# Designing a minibinder for a DUF7204 protein

The target is a DUF7204 domain-containing protein from an unclassified Moineauvirus, possibly a single domain of it.

Target sequence: MIRREIIERDGRTMQYKVITYFDNMEDDVEIYDSKDEAINRVHHLRGVKYRNSRLYTVEMKEEAPSKPVEPYKVNLALTFHGGENQWHQFAKLLEDNFVNYEMR

Starting binder, 84 residues: METRDLVATVEAKSYEDAVNKITRKIRKQFKKIALSLAKEKGLKKKDLEVEVKRLGNNKILIAAIYKKDDKSKTLNGVTIEFLN

Structure prediction before any mutation:
């Protein structure tokens, strides 16, 4: 398991990210304006939601707010293996997240 | 079990952002799919896992796996290749 280093940055409006990792992959990010709220959230996630999990880890990171950026388009090739019911649930995920896809 | 090949485009702040967002969303959905399938097949929830594996620099495998004792079976999966 790789832990990310907590980075403290100088800035007028610091943001506190609560980052959840699943098997060393970023799983979720929550942003707080208050360090105390972020710390409390980390303790809750570690002690309640992900207690007894060996794959989930939770970290807090302090960052300056990021600038708006132009959207970047990423092209994907996906190969799905599963039954028809599982496919419909997966396809709904793609549609709900505005992923434009085309069957080959 | 069927195989379906797709091409897709997603908007993100960067390549890394796209990898993280799509992997997260698919993994969470596969958890839901695995639970639904377990209920249908009479499998125990505690024996289900969703695994995420990197298969090189630009490819990720996400699979819902039934594990009991020292045996495992893949229930469904997706391979994602990031083409940029």
């Amino acid at each position: 398991m790789i832990r990310r280093e907590i980075i403290e940055r100088d800035g007028r409006t610091m943001q506190y990210k609560v980052i959840t990792y699943f098997d060393n992959m970023e799983d979720d990010v929550e942003i707080y304006d208050s360090k105390d709220e972020a710390i409390n959230r980390v303790h809750h996630l570690r002690g309640v939601k992900y207690r007894n999990s060996r794959l989930y880890t939770v970290e807090m990171k302090e960052e300056a707010p990021s600038k708006p950026v132009e959207p970047y388009k990423v092209n994907l090739a996906l190969t799905f293996h599963g039954g028809e019911n599982q496919w419909h649930q997966f396809a709904k995920l793609l549609e709900d997240n505005f992923v434009n896809y085309e069957m080959r | 079990m069927e195989t379906r090949d797709l091409v897709a485009t997603v908007e993100a702040k960067s390549y890394e952002d796209a990898v993280n967002k799509i992997t997260r969303k698919i993994r969470k959905q596969f958890k839901k799919i695995a639970l639904s399938l377990a209920k249908e097949k009479g499998l125990k929830k505690k024996d289900l896992e969703v695994e995420v594996k990197r298969l090189g620099n630009n490819k990720i495998l996400i699979a819902a796996i039934y594990k009991k004792d020292d045996k495992s079976k893949t229930l469904n999966g997706v391979t994602i290749e990031f083409l940029n």

The site centres on the target's Tyr72–Gly82 strand, the following helix and the C-terminal strand. The binder pairs its first and fourth strands with the central strand and lays its first helix alongside. All structures and outcomes here are computed, and none has been checked by experiment.

Mutations are always in the binder. Each variant is built on and compared with the baseline, the best design so far.

## The paired strands and their neighbours

What do p.Thr9Val, p.Asn76Asp and p.Gly77Ser do together?

Result: They are predicted to strengthen binding and become the baseline. In the first strand, Val9 gives up a hydrogen bond to target Asn75 but adds backbone pairing with target Val99. In the fourth, Asp76 settles against target Gly82 and Gln86, while Ser77 keeps its backbone bond to target His81. Binder Ser36 and Glu40 also gain hydrogen bonds to target Gln86.

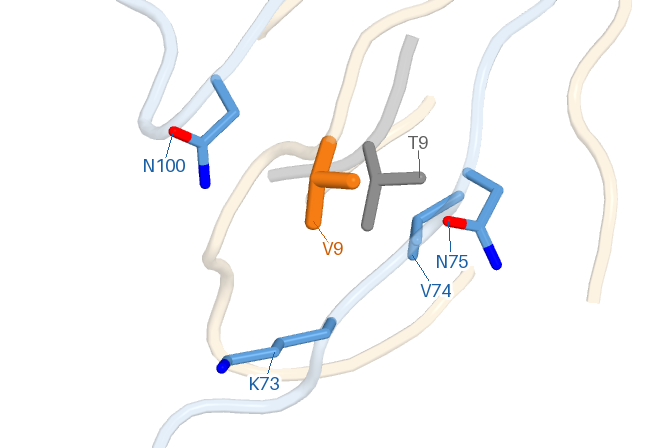
Here p.Thr9Val is shown near target Lys73, Asn75 and Asn100, with the old side chain gray, the new orange and target residues blue. Dashes in these pictures mark polar contacts in a single prediction; the description keeps to bonds found in a majority of the models.

How does the baseline respond to p.Thr3Val, p.Ala8Val and p.Ile22Leu?

Result: Computed binding goes down. Val3 lacks the hydroxyl for hydrogen bonding to target His81. Val8 trades packing on target Leu76, Phe98 and Tyr101 for Leu78 and Leu94, while helix residue Leu22 keeps its partners. The lost bond or the repacking could be responsible.

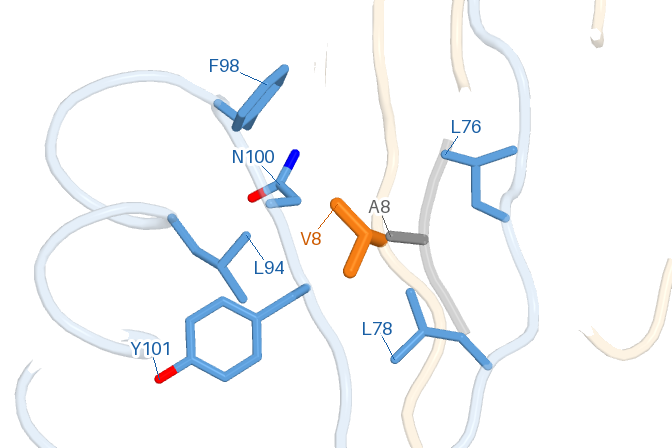
The p.Ala8Val site is shown with target Leu76, Leu78, Leu94 and Phe98.

What follows from p.Leu6Ile with p.Thr79Ile?

Result: The pair is expected to reduce affinity. Ile6, branched nearer the backbone, exchanges target Met103 for Phe90. Ile79 moves its backbone bond from target Thr79 to His81, and binder Thr3 loses its bond to that histidine, suggesting disturbed strand pairing.

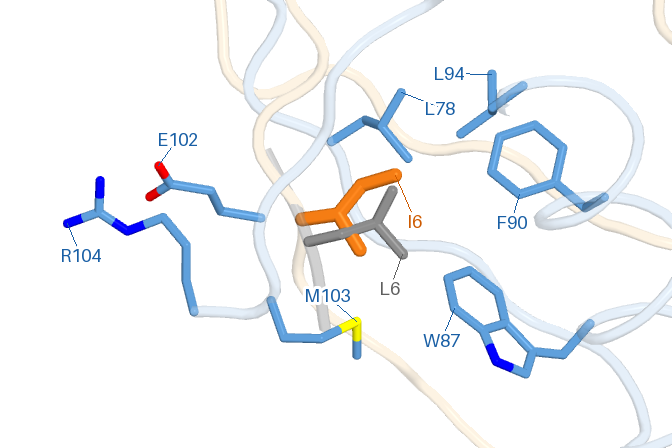
Target Leu78, Trp87, Phe90 and Met103 surround p.Leu6Ile.

What about p.Val9Thr, p.Gln29Glu and p.Glu81Lys?

Result: These are predicted to be harmless, and the baseline stays. Thr9 regains the bond to target Asn75 and keeps the Val99 pairing, so valine may not explain the earlier gain. Helix residue Glu29 keeps only target Leu93. Lys81 still bonds to target Ala77 through its backbone, which may be why the charge reversal is tolerated.

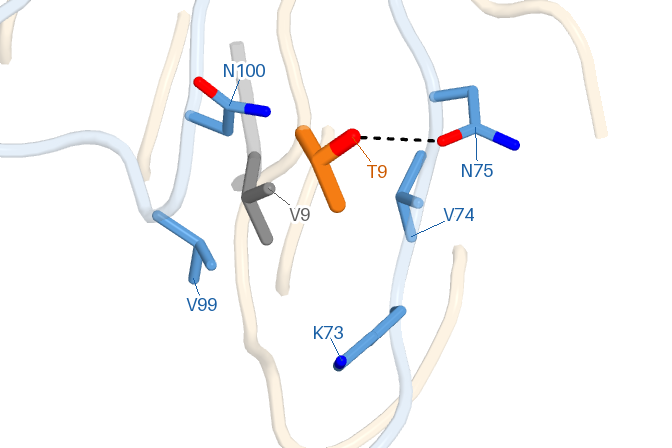
The p.Val9Thr site is shown with target Lys73, Asn75 and Val99.

How do p.Val10Arg, p.Glu11Gln and p.Ser14Ile fare?

Result: They are predicted to weaken binding. Val10 paired with target Val74 and packed on Leu76 and Phe98, a hydrophobic patch that probably suits a charge poorly. The binder shifts, leaving Arg10 and Gln11 without stable contacts, although loop residue Ile14 reaches target Tyr72.

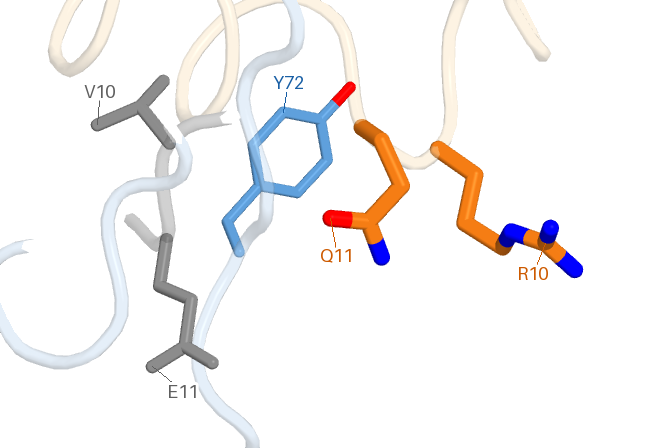
The p.Val10Arg and p.Glu11Gln sites appear with target Tyr72, the old binder overlaid on the new pose.

What happens with p.Glu2Asn, p.Val78Thr and p.Ile80Ala?

Result: Computed binding holds about level. The smaller Ala80 largely loses its packing on target Leu78, while Thr78 adds a hydrogen bond to the backbone of target Thr79. The first strand slides about two residues, so Asn2 pairs with target Phe80 instead of Gly82. The new bonds may offset the losses.

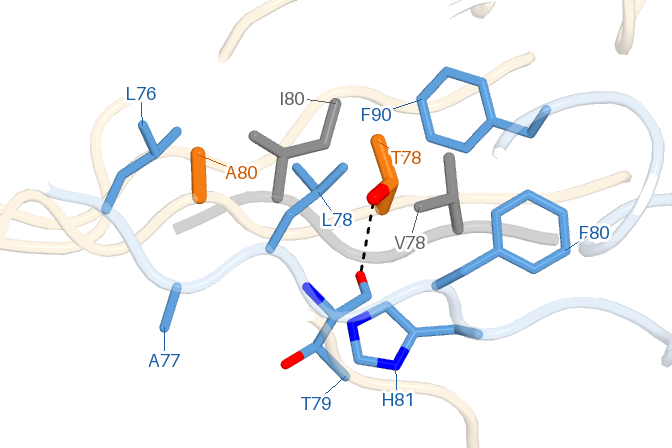
Target Leu78, Thr79, Phe80 and Phe90 border p.Val78Thr and p.Ile80Ala.

Do p.Arg4Met and p.Thr79His make a difference?

Result: The pair is predicted to be harmless. The strand slides again, and Met4 pairs with target Leu78 rather than Phe80. Its long nonpolar side chain still packs on target Trp87, as arginine's did. His79 keeps its backbone bond to target Thr79.

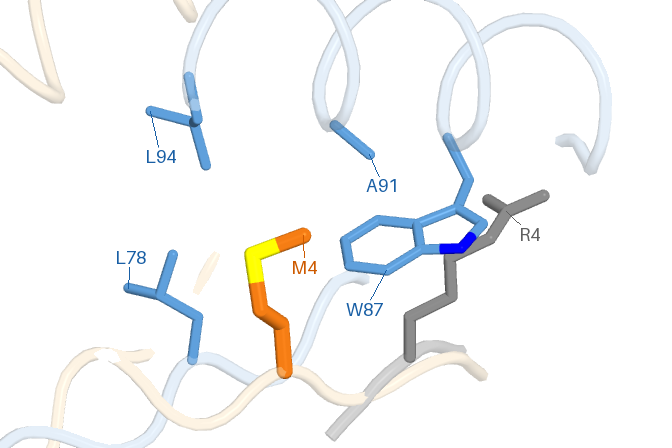
The overlaid poses show p.Arg4Met near target Leu78, Trp87 and Ala91.

And p.Asp5Asn with p.Ala8Tyr?

Result: Predicted affinity hardly changes. Asn5 loses the bonds to target Thr79 and Arg104. In a shifted pose, Tyr8 pairs with target Val74 instead of Leu76 and packs on Leu76 and Phe98. The shift may be what makes room for its ring.

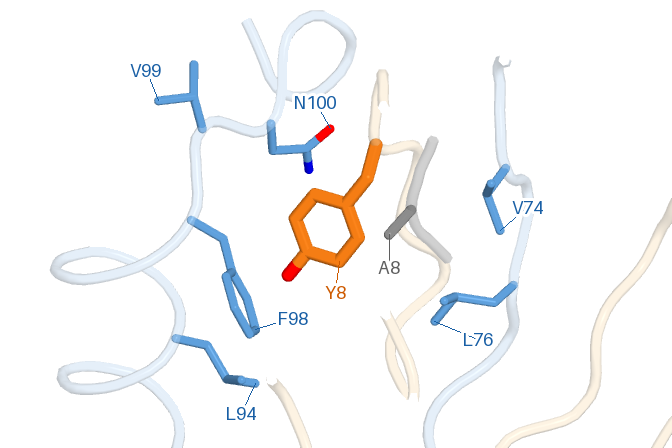
The overlaid poses show p.Ala8Tyr near target Val74, Leu76 and Phe98.

## The first strand and the flanking helix

What is the effect of p.Val10Leu with p.Lys21Ile?

Result: The pair is expected to enhance affinity and becomes the baseline. Leu10 keeps the backbone bond to target Val74, though its packing narrows to Phe98. Neighbouring Val9 now packs on target Val99 and Asn100, and Leu6 on target Tyr101, suggesting a better-seated strand. Helix position 21 has no stable target contact before or after, but could act indirectly.

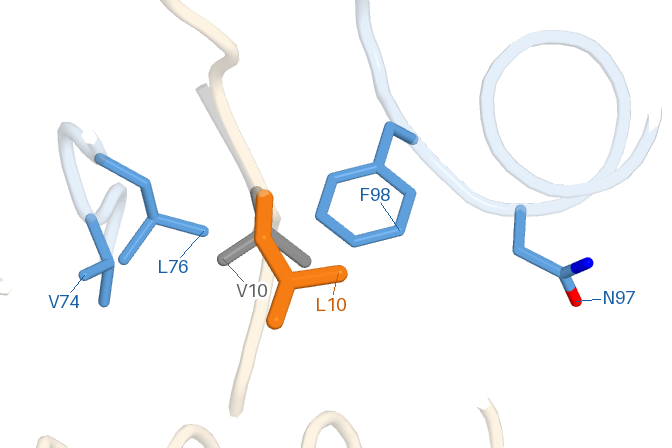
Target Val74, Leu76 and Phe98 lie around p.Val10Leu.

Where do p.Leu10Gly, p.Leu37Gln and p.Glu40Lys lead?

Result: Computed binding falls. Glycine has no side chain to offer target Phe98, and the strand slips. On the helix, Gln37 still touches target Gln86, but Lys40 loses the hydrogen bonds that glutamate accepted from target Asn85 and Gln86.

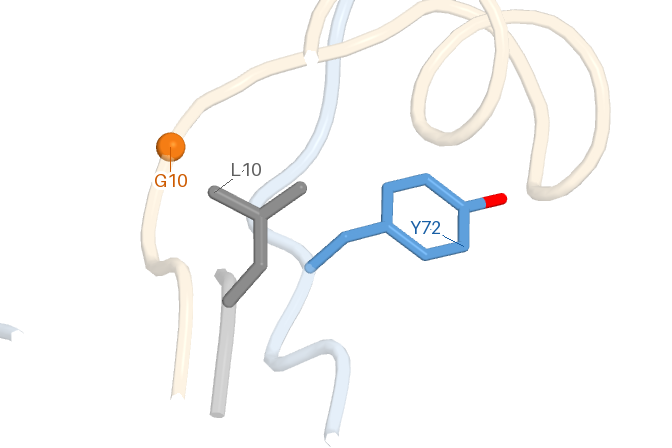
The overlaid poses show p.Leu10Gly with target Tyr72.

What comes of p.Ala12Trp and p.Lys44Asn?

Result: They are predicted to be very harmful. Ala12 paired with target Tyr72 at the strand's end, whereas Trp12 only grazes it, and the binder shifts. Loop position 44 has no stable contact either way, so tryptophan's bulk is the likelier, though unproven, cause.

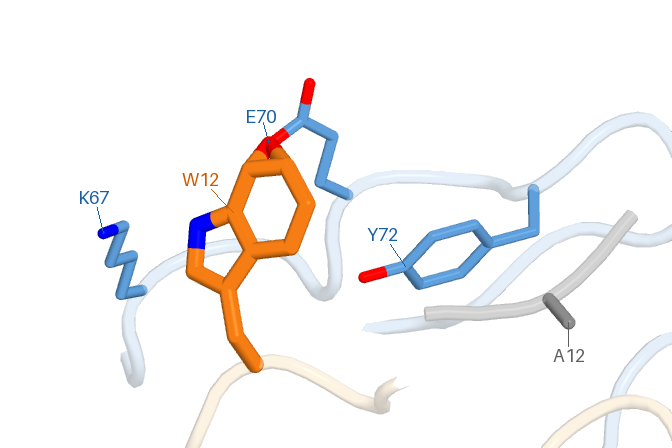
The overlaid poses show p.Ala12Trp near target Glu70 and Tyr72.

How does p.Arg4Val perform alongside p.Val7Thr?

Result: This variant is predicted to weaken binding. Val4 retains target Trp87 and Met103 but pairs with Leu78 as the strand slides. Thr7 leaves target Glu102 and Arg104 for other partners, including Arg3 and Asn75. Its new hydrogen bonds apparently do not compensate.

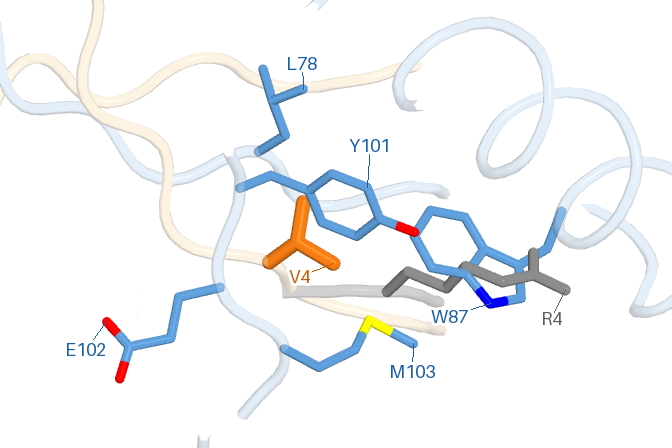
The overlaid poses show p.Arg4Val near target Leu78, Trp87 and Met103.

What do p.Ala8Asn and p.Ser77Gln bring?

Result: They are expected to reduce affinity. Polar Asn8 pairs with target Val74 in a shifted pose and loses alanine's packing on target Phe98 and Tyr101. Unlike tyrosine, it finds no replacement packing, which may outweigh Gln77's added contact with target His81.

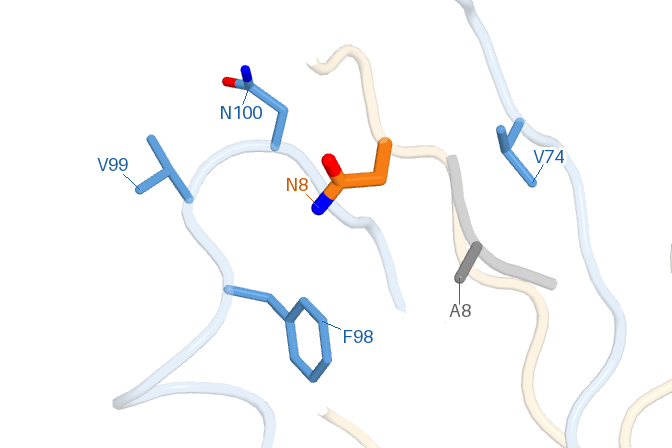
The overlaid poses show p.Ala8Asn near target Val74 and Phe98.

What if p.Arg4Asn accompanies p.Tyr15Met and p.Ala18Val?

Result: Computed binding drops sharply. Short, polar Asn4 keeps target Trp87 but loses Met103, and the strand slides. Helix residues Met15 and Val18 both gain packing, on a patch formed by target Tyr72 and Val74. The contacts do not explain so large a drop.

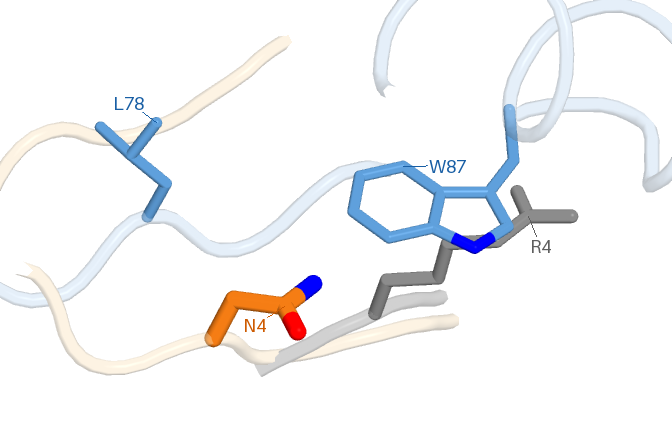
The overlaid poses show p.Arg4Asn near target Leu78 and Trp87.

How do p.Arg4Gln, p.Lys32Tyr and p.Asp76Asn compare?

Result: The set is predicted to be harmful. Gln4 keeps target Trp87 and Met103, again with the strand displaced. Asn76 leaves target Gly82 and Gln86 for Phe80, and helix residue Tyr32 only brushes target Leu93. Sliding also occurs in harmless variants, so it cannot be the whole explanation.

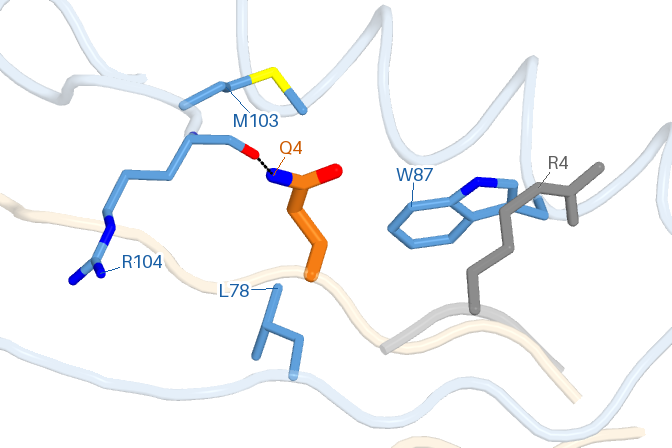
The overlaid poses show p.Arg4Gln near target Leu78, Trp87 and Met103.

What happens when p.Leu6Ile joins p.Glu40Asp and p.Ser77Val?

Result: Computed binding goes down. Ile6 adds target Leu94, Asp40 keeps both hydrogen-bond partners, and Val77 packs on target His81. Binder Thr3, Val9 and Ile22 each lose some packing, but the contacts give no clear cause.

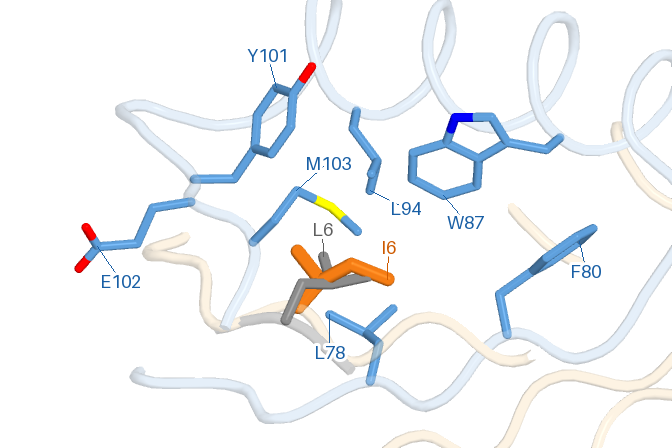
Target Leu78, Trp87, Leu94 and Tyr101 surround p.Leu6Ile.

What do p.Leu10Met, p.Phe30Leu and p.Glu40Pro change?

Result: They are predicted to weaken binding. Met10 adds packing on target Leu76, but the smaller Leu30 scarcely reaches target Phe80 and Phe90. Pro40 loses the bonds to target Asn85 and Gln86 and may distort the helix. These helix losses plausibly dominate.

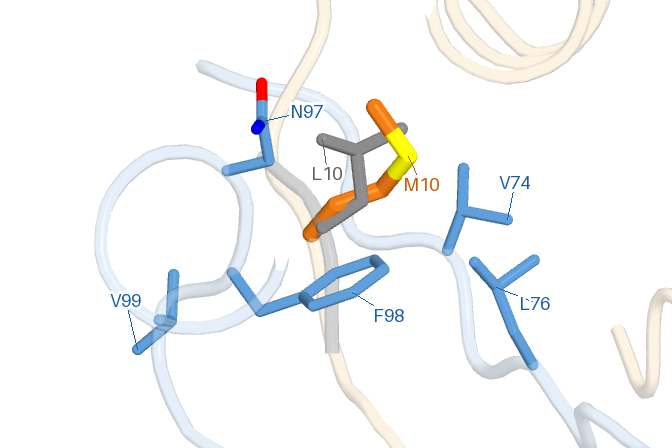
Target Val74, Leu76 and Phe98 lie around p.Leu10Met.

What is the outcome of p.Leu10Phe, p.Gln29Glu and p.Lys32Phe?

Result: They are predicted to be helpful and become the baseline. Phe10 keeps the Val74 pairing and sets its broad ring against target Asn97 and Phe98. Glu29 keeps only target Leu93, and Phe32 remains marginal beside target Gln89. Binder Arg4 gains a salt bridge to target Glu84, although binder Glu2 sits close to that like charge. Phe10 is a plausible contributor, but is not tested alone.

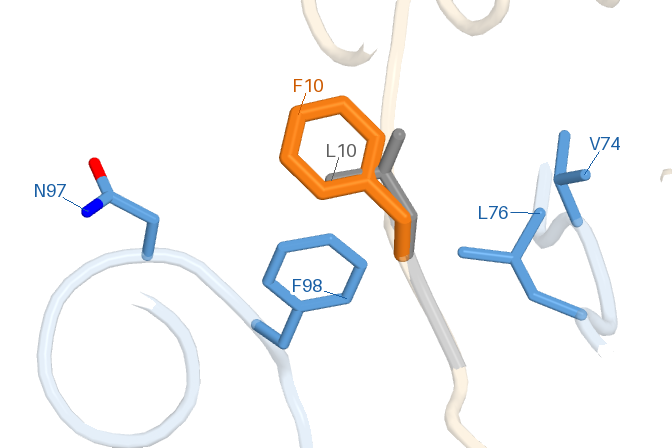
Target Val74, Asn97 and Phe98 border p.Leu10Phe.

## The whole interface

The best design carries p.Thr9Val, p.Val10Phe, p.Lys21Ile, p.Gln29Glu, p.Lys32Phe, p.Asn76Asp and p.Gly77Ser. Its interface is confidently modelled, and it is predicted to bind far better than the start.

Final binder: METRDLVAVFEAKSYEDAVNIITRKIRKEFKFIALSLAKEKGLKKKDLEVEVKRLGNNKILIAAIYKKDDKSKTLDSVTIEFLN

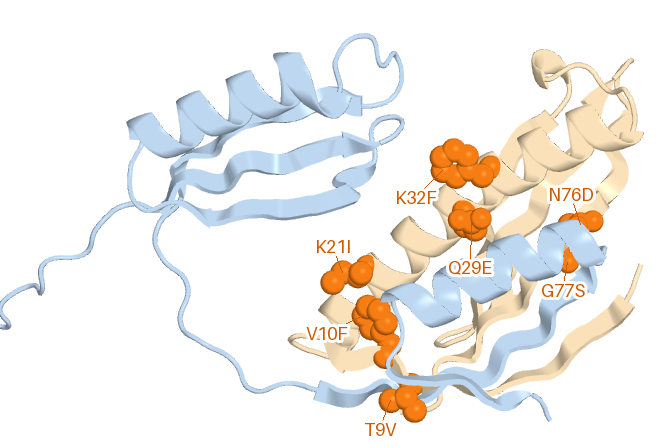
The final complex shows the target in pale blue, the binder in pale orange and the changed side chains as orange spheres.

The predictions favor backbone pairing along both edges of the target's central strand, supported by hydrophobic packing. Since mutations come in groups, the preferences at single positions remain inferences.

On the binder's first strand, they favor Thr3 bonding to target His81, a long side chain such as Arg4 over target Trp87, and Leu6 against target Leu78. Alanine suits positions 8 and 12, while position 10 does well with leucine or phenylalanine facing target Phe98. On the helix, they favor aromatic Phe30 against target Phe80 and Phe90, and Glu40 bonding to target Gln86. On the fourth strand, they favor Asp76 beside target Gln86, followed by a small Ser77.

They argue against arginine or glycine at binder position 10, tryptophan at 12, isoleucine at 6, valine or asparagine at 4 and 8, and lysine or proline at 40.